Nanobody recognition of RecX

The target is the regulatory protein RecX from Pasteurellaceae, possibly a single domain of it. All structures and effects described here are predictions, and none rests on a binding measurement.

Target sequence: MSGKNWQSDRRFTENYLHYRSQKGYGLNRIKQELFQLKGISSEIVEDVLAEMDIDWFEIAHSVLRKKFPHYAQEQDFKMKQKIWRYMLSHGFQSEEFADLVGSGENEFY

Starting nanobody: QVQLQESGGGLVQPGGSLRLSCAASGDTSSIYLVGWYRQAPGHQRELVAVKPDDGGAVYTESVKGRFTISRDNARKMVYLQMNSLKPEDTAVYYCNAMTRPSDGSYLQTDRYWGQGTQVTVSS

Modelled complex:
């Protein structure tokens, strides 16, 4: 009863992770979507993810280059906050992009 | 908000086909995920198919290869083409949409449901 069609849920999760990550969404967002869609737990997502080869740092970097092509030279605090908000809301963790964008959420203090 | 209205359900023989339609109205430009769910008597509502606005569709295993979700943004329609129907596909089918704020944030999402349309596959 519990875990019914768990093989189907794992295959759905694998396909969803693949397609959404390729579209530039980070793991936190994808977990939220999977839970809302089918009630798939974070534990199941992590188990499926362990069988996959997704480079979240490369995905975050690619999103930055595409959406904010001048991110490395950005000096305006409001624009940096916009970049941070965008990346976090798309499911990326701060360690995946903070060094690329700088300040705001940085650990300098 | 968003209002959803399904149509196209009915009685069909095994092996037959139906095309469900879902008309969306209201603030449809904010929709980022559309999907179809179904609920048979005595069962929990289950996801059938989901289609993000910027990605490929993903299907539950039992309908893969038989059902196709699609979206027509110009007509504000979501479709579910159901082929090779089986008695176990008998259920009330619900259209679902999830929306995002215009600023691109996904932290605040709302879900909207249609009233459902009955599909009956009788042997």
């Amino acid at each position: 009863m519990s875990g019914k069609n768990w093989q189907s849920d794992r295959r759905f999760t694998e396909n969803y992770l693949h397609y959404r990550s390729q579209k530039g969404y980070g793991l936190n967002r994808i977990k939220q979507e999977l839970f809302q869609l089918k009630g798939i737990s974070s534990e199941i997502v992590e188990d499926v993810l362990a069988e996959m080869d997704i480079d979240w740092f490369e995905i975050a970097h690619s999103v930055l280059r595409k959406k904010f092509p001048h991110y490395a030279q950005e000096q305006d605090f409001k624009m940096k906050q916009k970049i941070w908000r965008y990346m976090l809301s798309h499911g990326f963790q701060s360690e995946e992009f903070a060094d690329l964008v700088g300040s705001g959420e940085n650990e300098f203090y | 908000q968003v209002q959803l209205q399904e149509s196209g359900g009915g009685l069909v023989q095994p092996g037959g086909s139906l095309r469900l339609s879902c008309a969306a109205s209201g603030d449809t430009s904010s929709i980022y995920l559309v999907g179809w769910y179904r609920q048979a008597p005595g069962h929990q509502r289950e996801l059938v198919a989901v289609k993000p606005d910027d990605g490929g569709a993903v299907y539950t295993e039992s309908v893969k290869g038989r059902f196709t979700i699609s979206r027509d943004n110009a007509r504000k329609m979501v479709y579910l083409q159901m082929n090779s129907l089986k008695p176990e596909d008998t259920a009330v089918y619900y259209c679902n949409a999830m929306t995002r704020p215009s600023d691109g944030s996904y932290l605040q999402t709302d879900r909207y449901w249609g009233q459902g349309t009955q599909v009956t596959v009788s042997s």

The starting design finds no well-defined position on RecX. Each variant is compared with the baseline, the best design up to that point. Numbering is sequential along each chain rather than by an antibody scheme. Mutations are always in the nanobody, and the residues they contact belong to RecX.

1. G56K gives a side chain to a CDR2 glycine with no assignable contacts. The result is a large predicted gain, and the variant becomes the baseline. The nanobody now docks with K56 against RecX Y19, and the lysine's long hydrocarbon stem may anchor the loop on that ring.

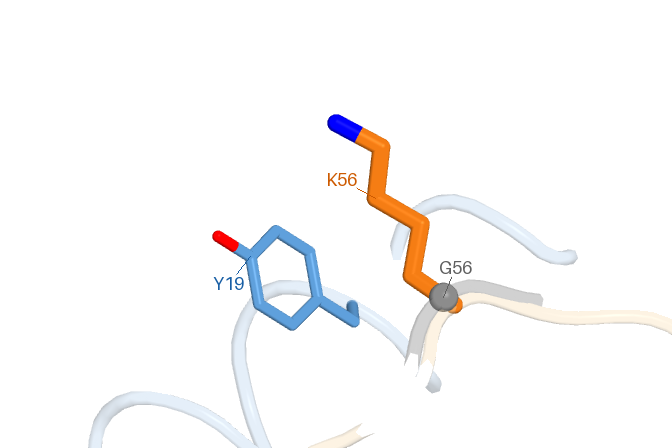
G56K beside RecX Y19, with the old residue in gray, the new in orange and the target in blue. These views use one predicted model apiece and draw its polar contacts as dashes; the text follows the consensus of the predictions, so the two can differ.

2. G55L and V58I add bulk to CDR2, where G55 grazes RecX K23 and V58 rests on F12 and Y16. The variant ranks far lower. It has no reliable pose, perhaps because the loop needs glycine's flexibility, though the two mutations cannot be separated.

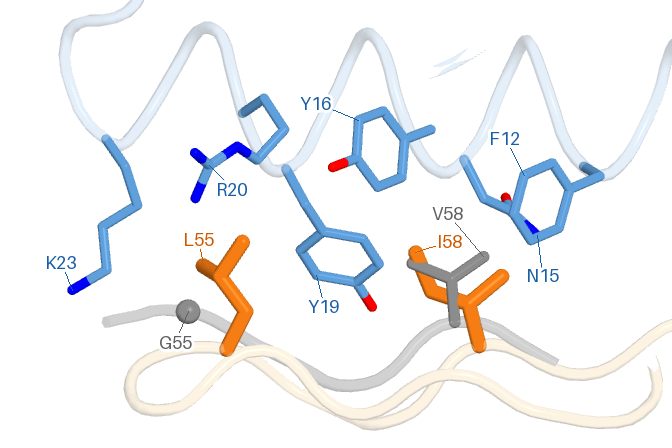
G55L and V58I with RecX F12, N15, Y16, Y19, R20 and K23.

3. P52G removes a proline lying against RecX R20, while V58F enlarges the valine on F12 and Y16. The predicted effect is strongly negative. Docking becomes uncertain; glycine may loosen the loop and give up useful packing, but either mutation could be responsible.

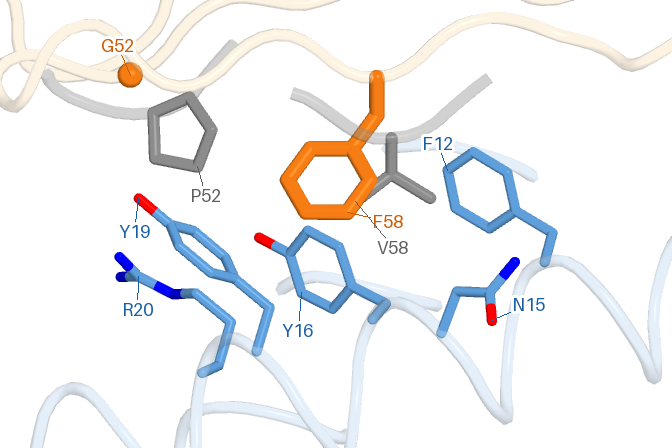
P52G and V58F with RecX F12, N15, Y16, Y19 and R20.

4. Y59F takes the hydroxyl from a CDR2 tyrosine at the fringe of RecX F12. This is computed to be favorable and is kept. F59 makes the same marginal contact, so the interface offers no evident explanation.

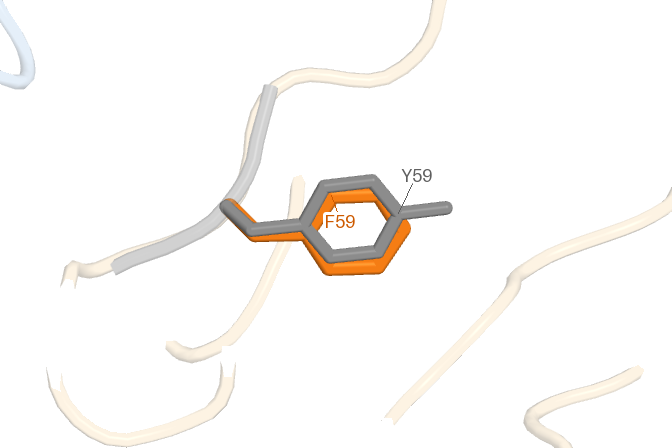
Y59F, with no target residue near enough to show.

5. L33R places a positive charge in CDR1, where leucine sits against RecX E33 and L37. A large predicted loss follows, and no dependable pose remains. Although the target's glutamate is a potential partner, arginine may be too long for the space.

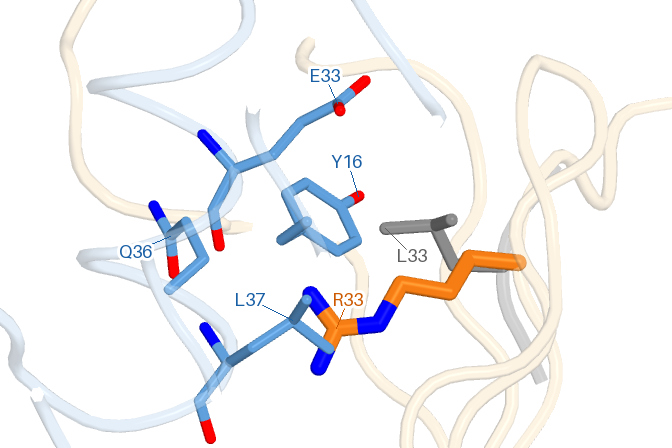
L33R, overlaid on the earlier pose, with RecX Y16, E33, Q36 and L37.

6. L33Y replaces the same leucine, and T109N changes a CDR3 threonine that brushes RecX Q36. The pair ranks far lower, without a settled pose. Crowding at position 33 would fit the arginine result, although N109 may contribute.

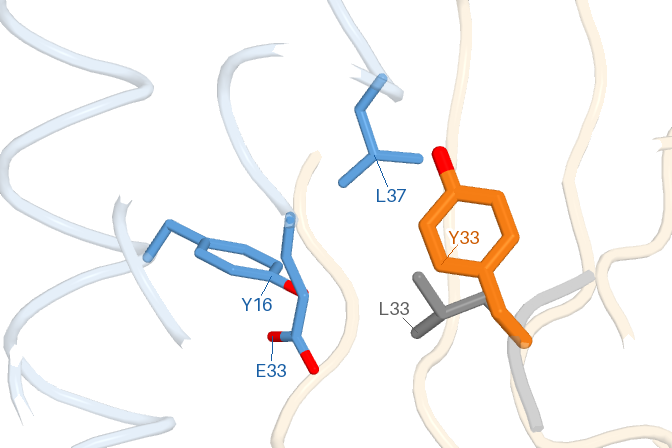
L33Y, overlaid on the earlier pose, with RecX Y16, E33 and L37.

7. K56G removes the lysine on RecX Y19, and M98L alters a CDR3 methionine lying on Q36 and L37. Together they are expected to reduce affinity sharply. The pose is undefined again, as in the starting design, which points to the missing lysine without excluding an effect of L98.

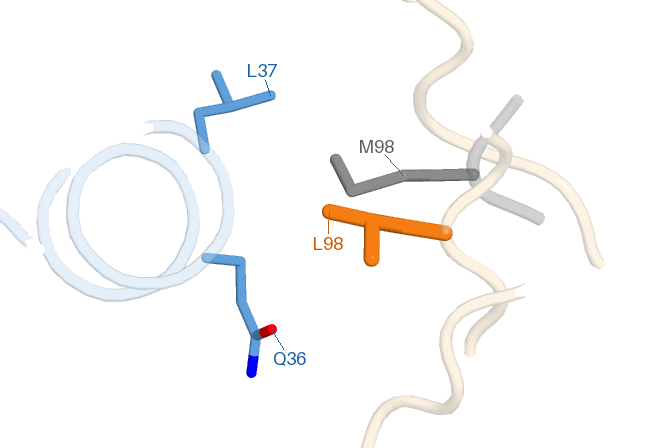
M98L with RecX Q36 and L37.

8. P52L and V58F replace the proline on RecX R20 and the valine on F12 and Y16. The predicted effect is positive, and both enter the baseline. L52 spans RecX Y16, Y19 and R20, while F58 covers F12, N15, Y16 and Y19. Nanobody D53 gains a salt bridge to R20, D54 a hydrogen bond to Y19, and Y32 one to E33, while some packing by Y32, L33 and V50 is lost. The larger side chains probably cover the aromatic patch better, and the contrast with variant 3 suggests that position 52 needs some bulk.

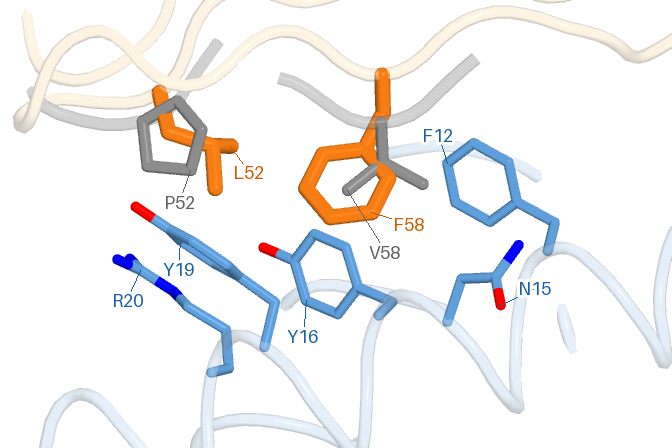
P52L and V58F with RecX F12, N15, Y16, Y19 and R20.

9. Y32N shortens a CDR1 tyrosine hydrogen-bonded to RecX R20, R29 and E33, and V50P replaces a CDR2 valine resting on L37. The combination is computed to be highly unfavorable. No clear pose survives: asparagine may fall short of those partners, proline may distort its strand, or both.

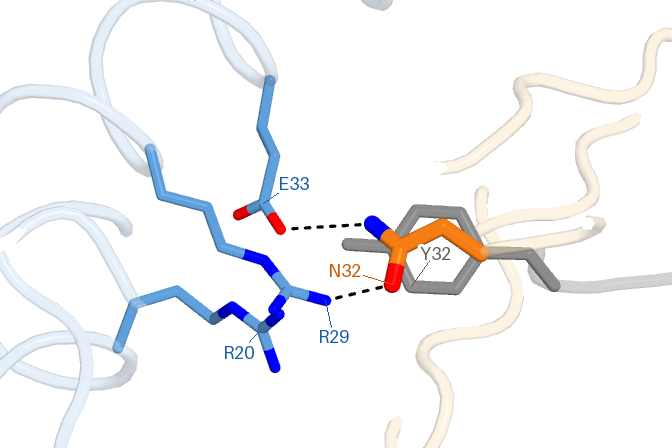
Y32N with RecX R20, R29 and E33.

10. R100S and Y106D change CDR3. R100 lies near the like-charged RecX R29, while Y106 covers N28, R29, Q32, S89 and G91 and makes a backbone hydrogen bond to Q32. The ranking is essentially unchanged, and the baseline stays. Neither new residue keeps a steady contact. Relief of repulsion might offset lost packing, or both positions may matter little.

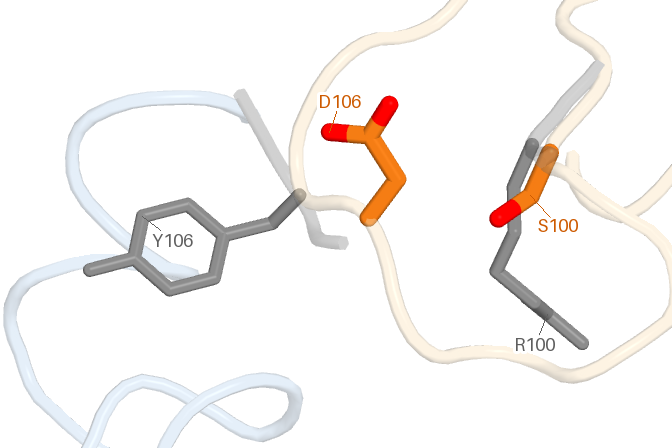
R100S and Y106D, with the old binder overlaid on the new pose and no target residue near enough to show.

11. K56Q and F58L alter the lysine on RecX Y19 and the ring covering F12, N15, Y16 and Y19. The variant ranks lower. Q56 still meets Y19, but L58 reaches only F12 and Y16. Reduced coverage is a plausible cause, though the lost charge could also count.

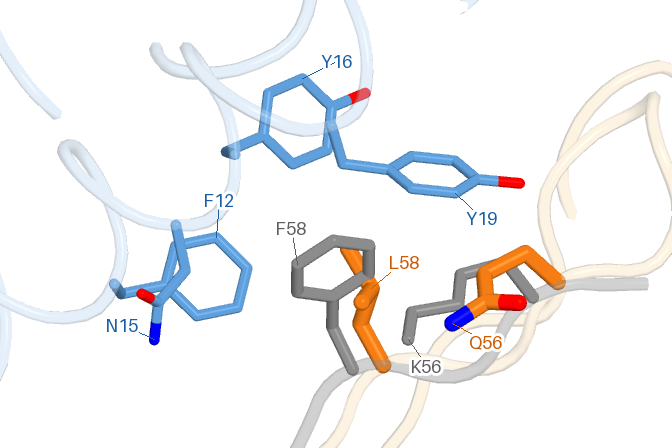
K56Q and F58L with RecX F12, N15, Y16 and Y19.

12. L52F puts a ring in place of the leucine against RecX Y16, Y19 and R20. This brings a predicted loss. F52 has the same neighbors, but the pose shifts, and the nanobody loses the D53 salt bridge to R20, the Y32 hydrogen bond to E33 and V50's contact with L37. Phenylalanine appears too bulky here.

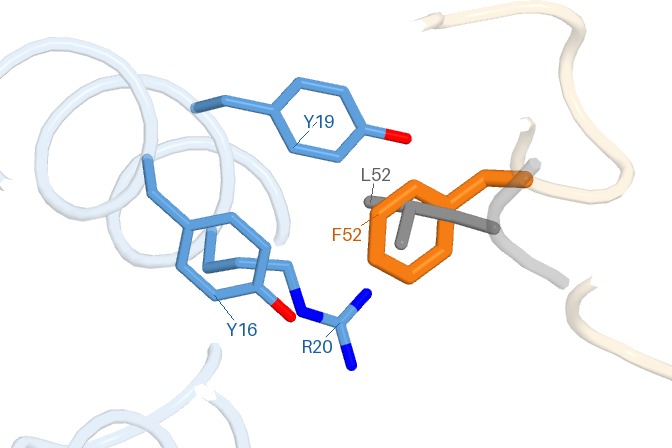
L52F with RecX Y16, Y19 and R20.

13. G104R and L107I change CDR3 residues that only skim RecX S89 and Q32, respectively. The predicted effect is neutral, and neither is kept. R104 finds no lasting partner and I107 still skims Q32, as befits peripheral positions. Nanobody Y32 loses its hydrogen bond to E33 at no apparent net cost.

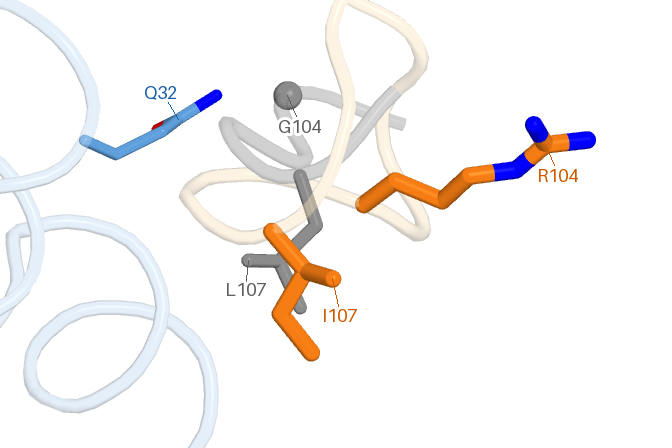
G104R and L107I with RecX Q32.

14. L33E makes an acid of a leucine that now only grazes RecX L37. The variant ranks level with the baseline and is set aside. E33 of the nanobody brushes RecX Y16 and its E61 gains contact with S8, while Y32, L52 and M98 each lose a contact. In this pose, position 33 seems to tolerate a moderately sized charged residue.

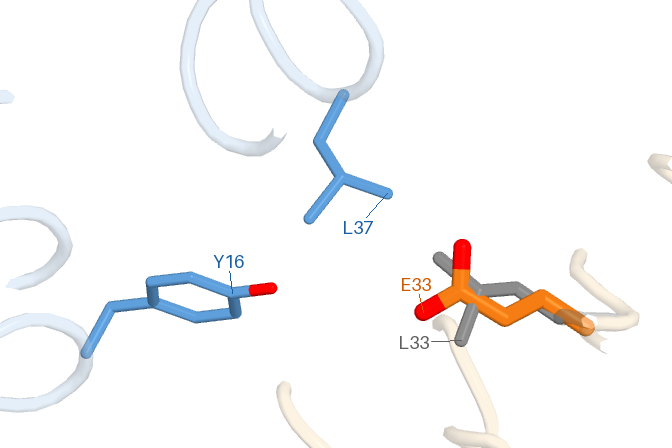
L33E with RecX Y16 and L37.

15. D53E lengthens the acid paired with RecX R20, and M98L replaces the methionine on L37. The pair is expected to enhance affinity and is carried forward. E53 bridges both R20 and R29 and hydrogen-bonds to Y25, L98 rests on Q36, and Y106 loses its backbone bond to Q32. Glutamate's extra reach is an attractive explanation, but neither mutation is tested alone.

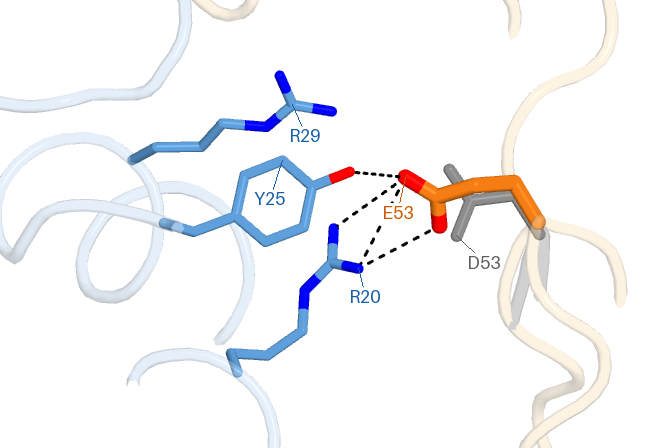
D53E with RecX R20, Y25 and R29.

16. L33I reshapes the leucine at the edge of RecX L37, and T109S trims a threonine now hydrogen-bonded to Q36. There is no appreciable predicted change, so the baseline stands. I33 lightly touches Y16 and L37, and S109 only brushes Q36, suggesting that the hydrogen bond is dispensable.

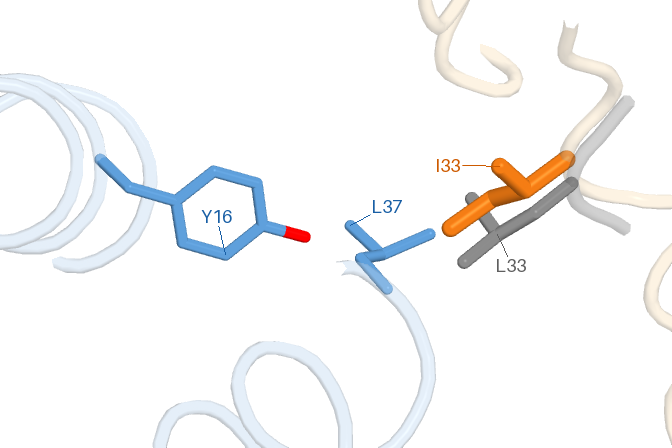
L33I with RecX Y16 and L37.

17. D54Q replaces an aspartate that lies against RecX Y19 and hydrogen-bonds to it, and G104L enlarges the glycine near S89. The predicted loss is large, and the pose is no longer reliable. Position 104 accepted arginine earlier, so suspicion falls on D54Q, which removes a short acid from a basic neighborhood, though it is not isolated.

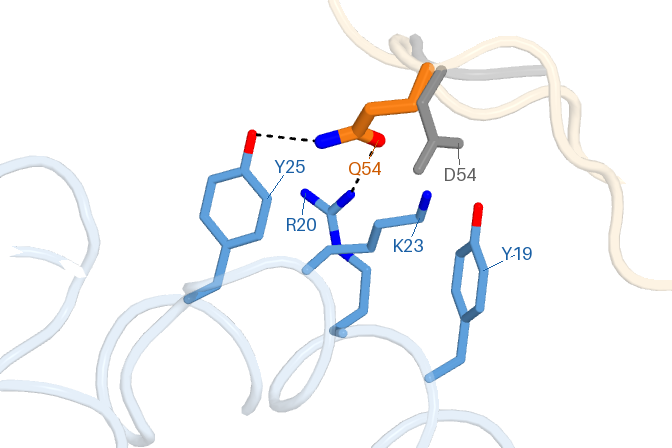
D54Q with RecX Y19, R20, K23 and Y25.

18. Y106D, this time alone, removes the ring covering RecX N28, R29, Q32, S89 and G91. The variant ranks about the same and is not adopted. D106 touches and hydrogen-bonds to S89, while nanobody E53 loses its bridge to R29. The tyrosine's broad contact thus seems replaceable, and the second salt bridge may not be essential.

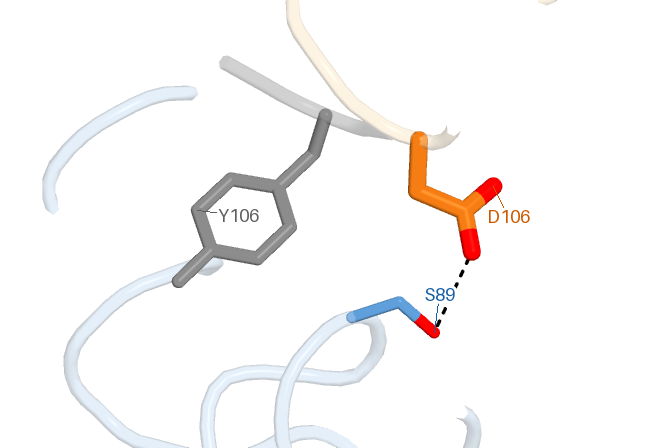
Y106D with RecX S89, the old binder overlaid on the new pose.

19. L107R introduces a charge at a CDR3 leucine with no consistent target contact. It is computed to be unfavorable. R107 grazes RecX N28 and Q32, and nanobody T109 loses its hydrogen bond to Q36. Variant 16 tolerates that loss, so repulsion from RecX R29 or a disturbed loop may be involved; the contacts do not settle it.

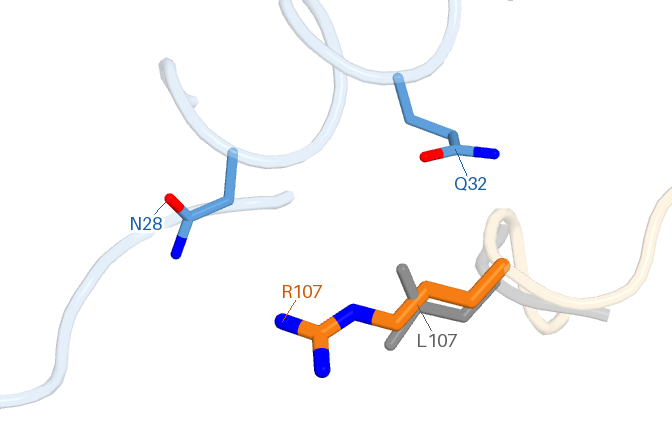
L107R with RecX N28 and Q32.

The best design is variant 15, which carries P52L, D53E, G56K, V58F, Y59F and M98L. It ranks far higher than the start and has a confidently predicted interface.

Final nanobody: QVQLQESGGGLVQPGGSLRLSCAASGDTSSIYLVGWYRQAPGHQRELVAVKLEDGKAFFTESVKGRFTISRDNARKMVYLQMNSLKPEDTAVYYCNALTRPSDGSYLQTDRYWGQGTQVTVSS

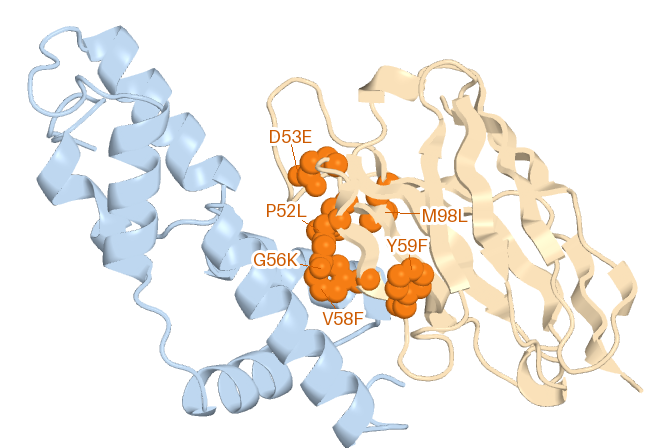
The final complex, with RecX in pale blue, the nanobody in pale orange and the side chains that differ from the start as orange spheres.

The predictions favor a binder whose CDR2 covers the helical face formed by RecX F12, Y16 and Y19. That means a medium aliphatic residue at nanobody position 52, an aromatic ring at 58 and a long side chain such as lysine at 56, with phenylalanine preferred to tyrosine at 59. Acids suit the adjoining basic surface, with nanobody E53 reaching R20 and R29 and D54 bonding to Y19.

Around this core, nanobody L47 lies on RecX F12 and K38, V50 on L37 and L98 on Q36. Nanobody E61 pairs with R11, and Y37 and R111 bond to the backbone of L37 and Q36, respectively. Most of these supporting contacts are not tested individually, and CDR3 positions 106 and 109 appear tolerant.

The modelled results argue against phenylalanine at 52, arginine at 33 or 107, and a return to glycine at 56. Paired mutations also counsel caution over glycine at 52, tyrosine at 33, a smaller residue at 58, and replacing nanobody Y32, V50, D54 or G55.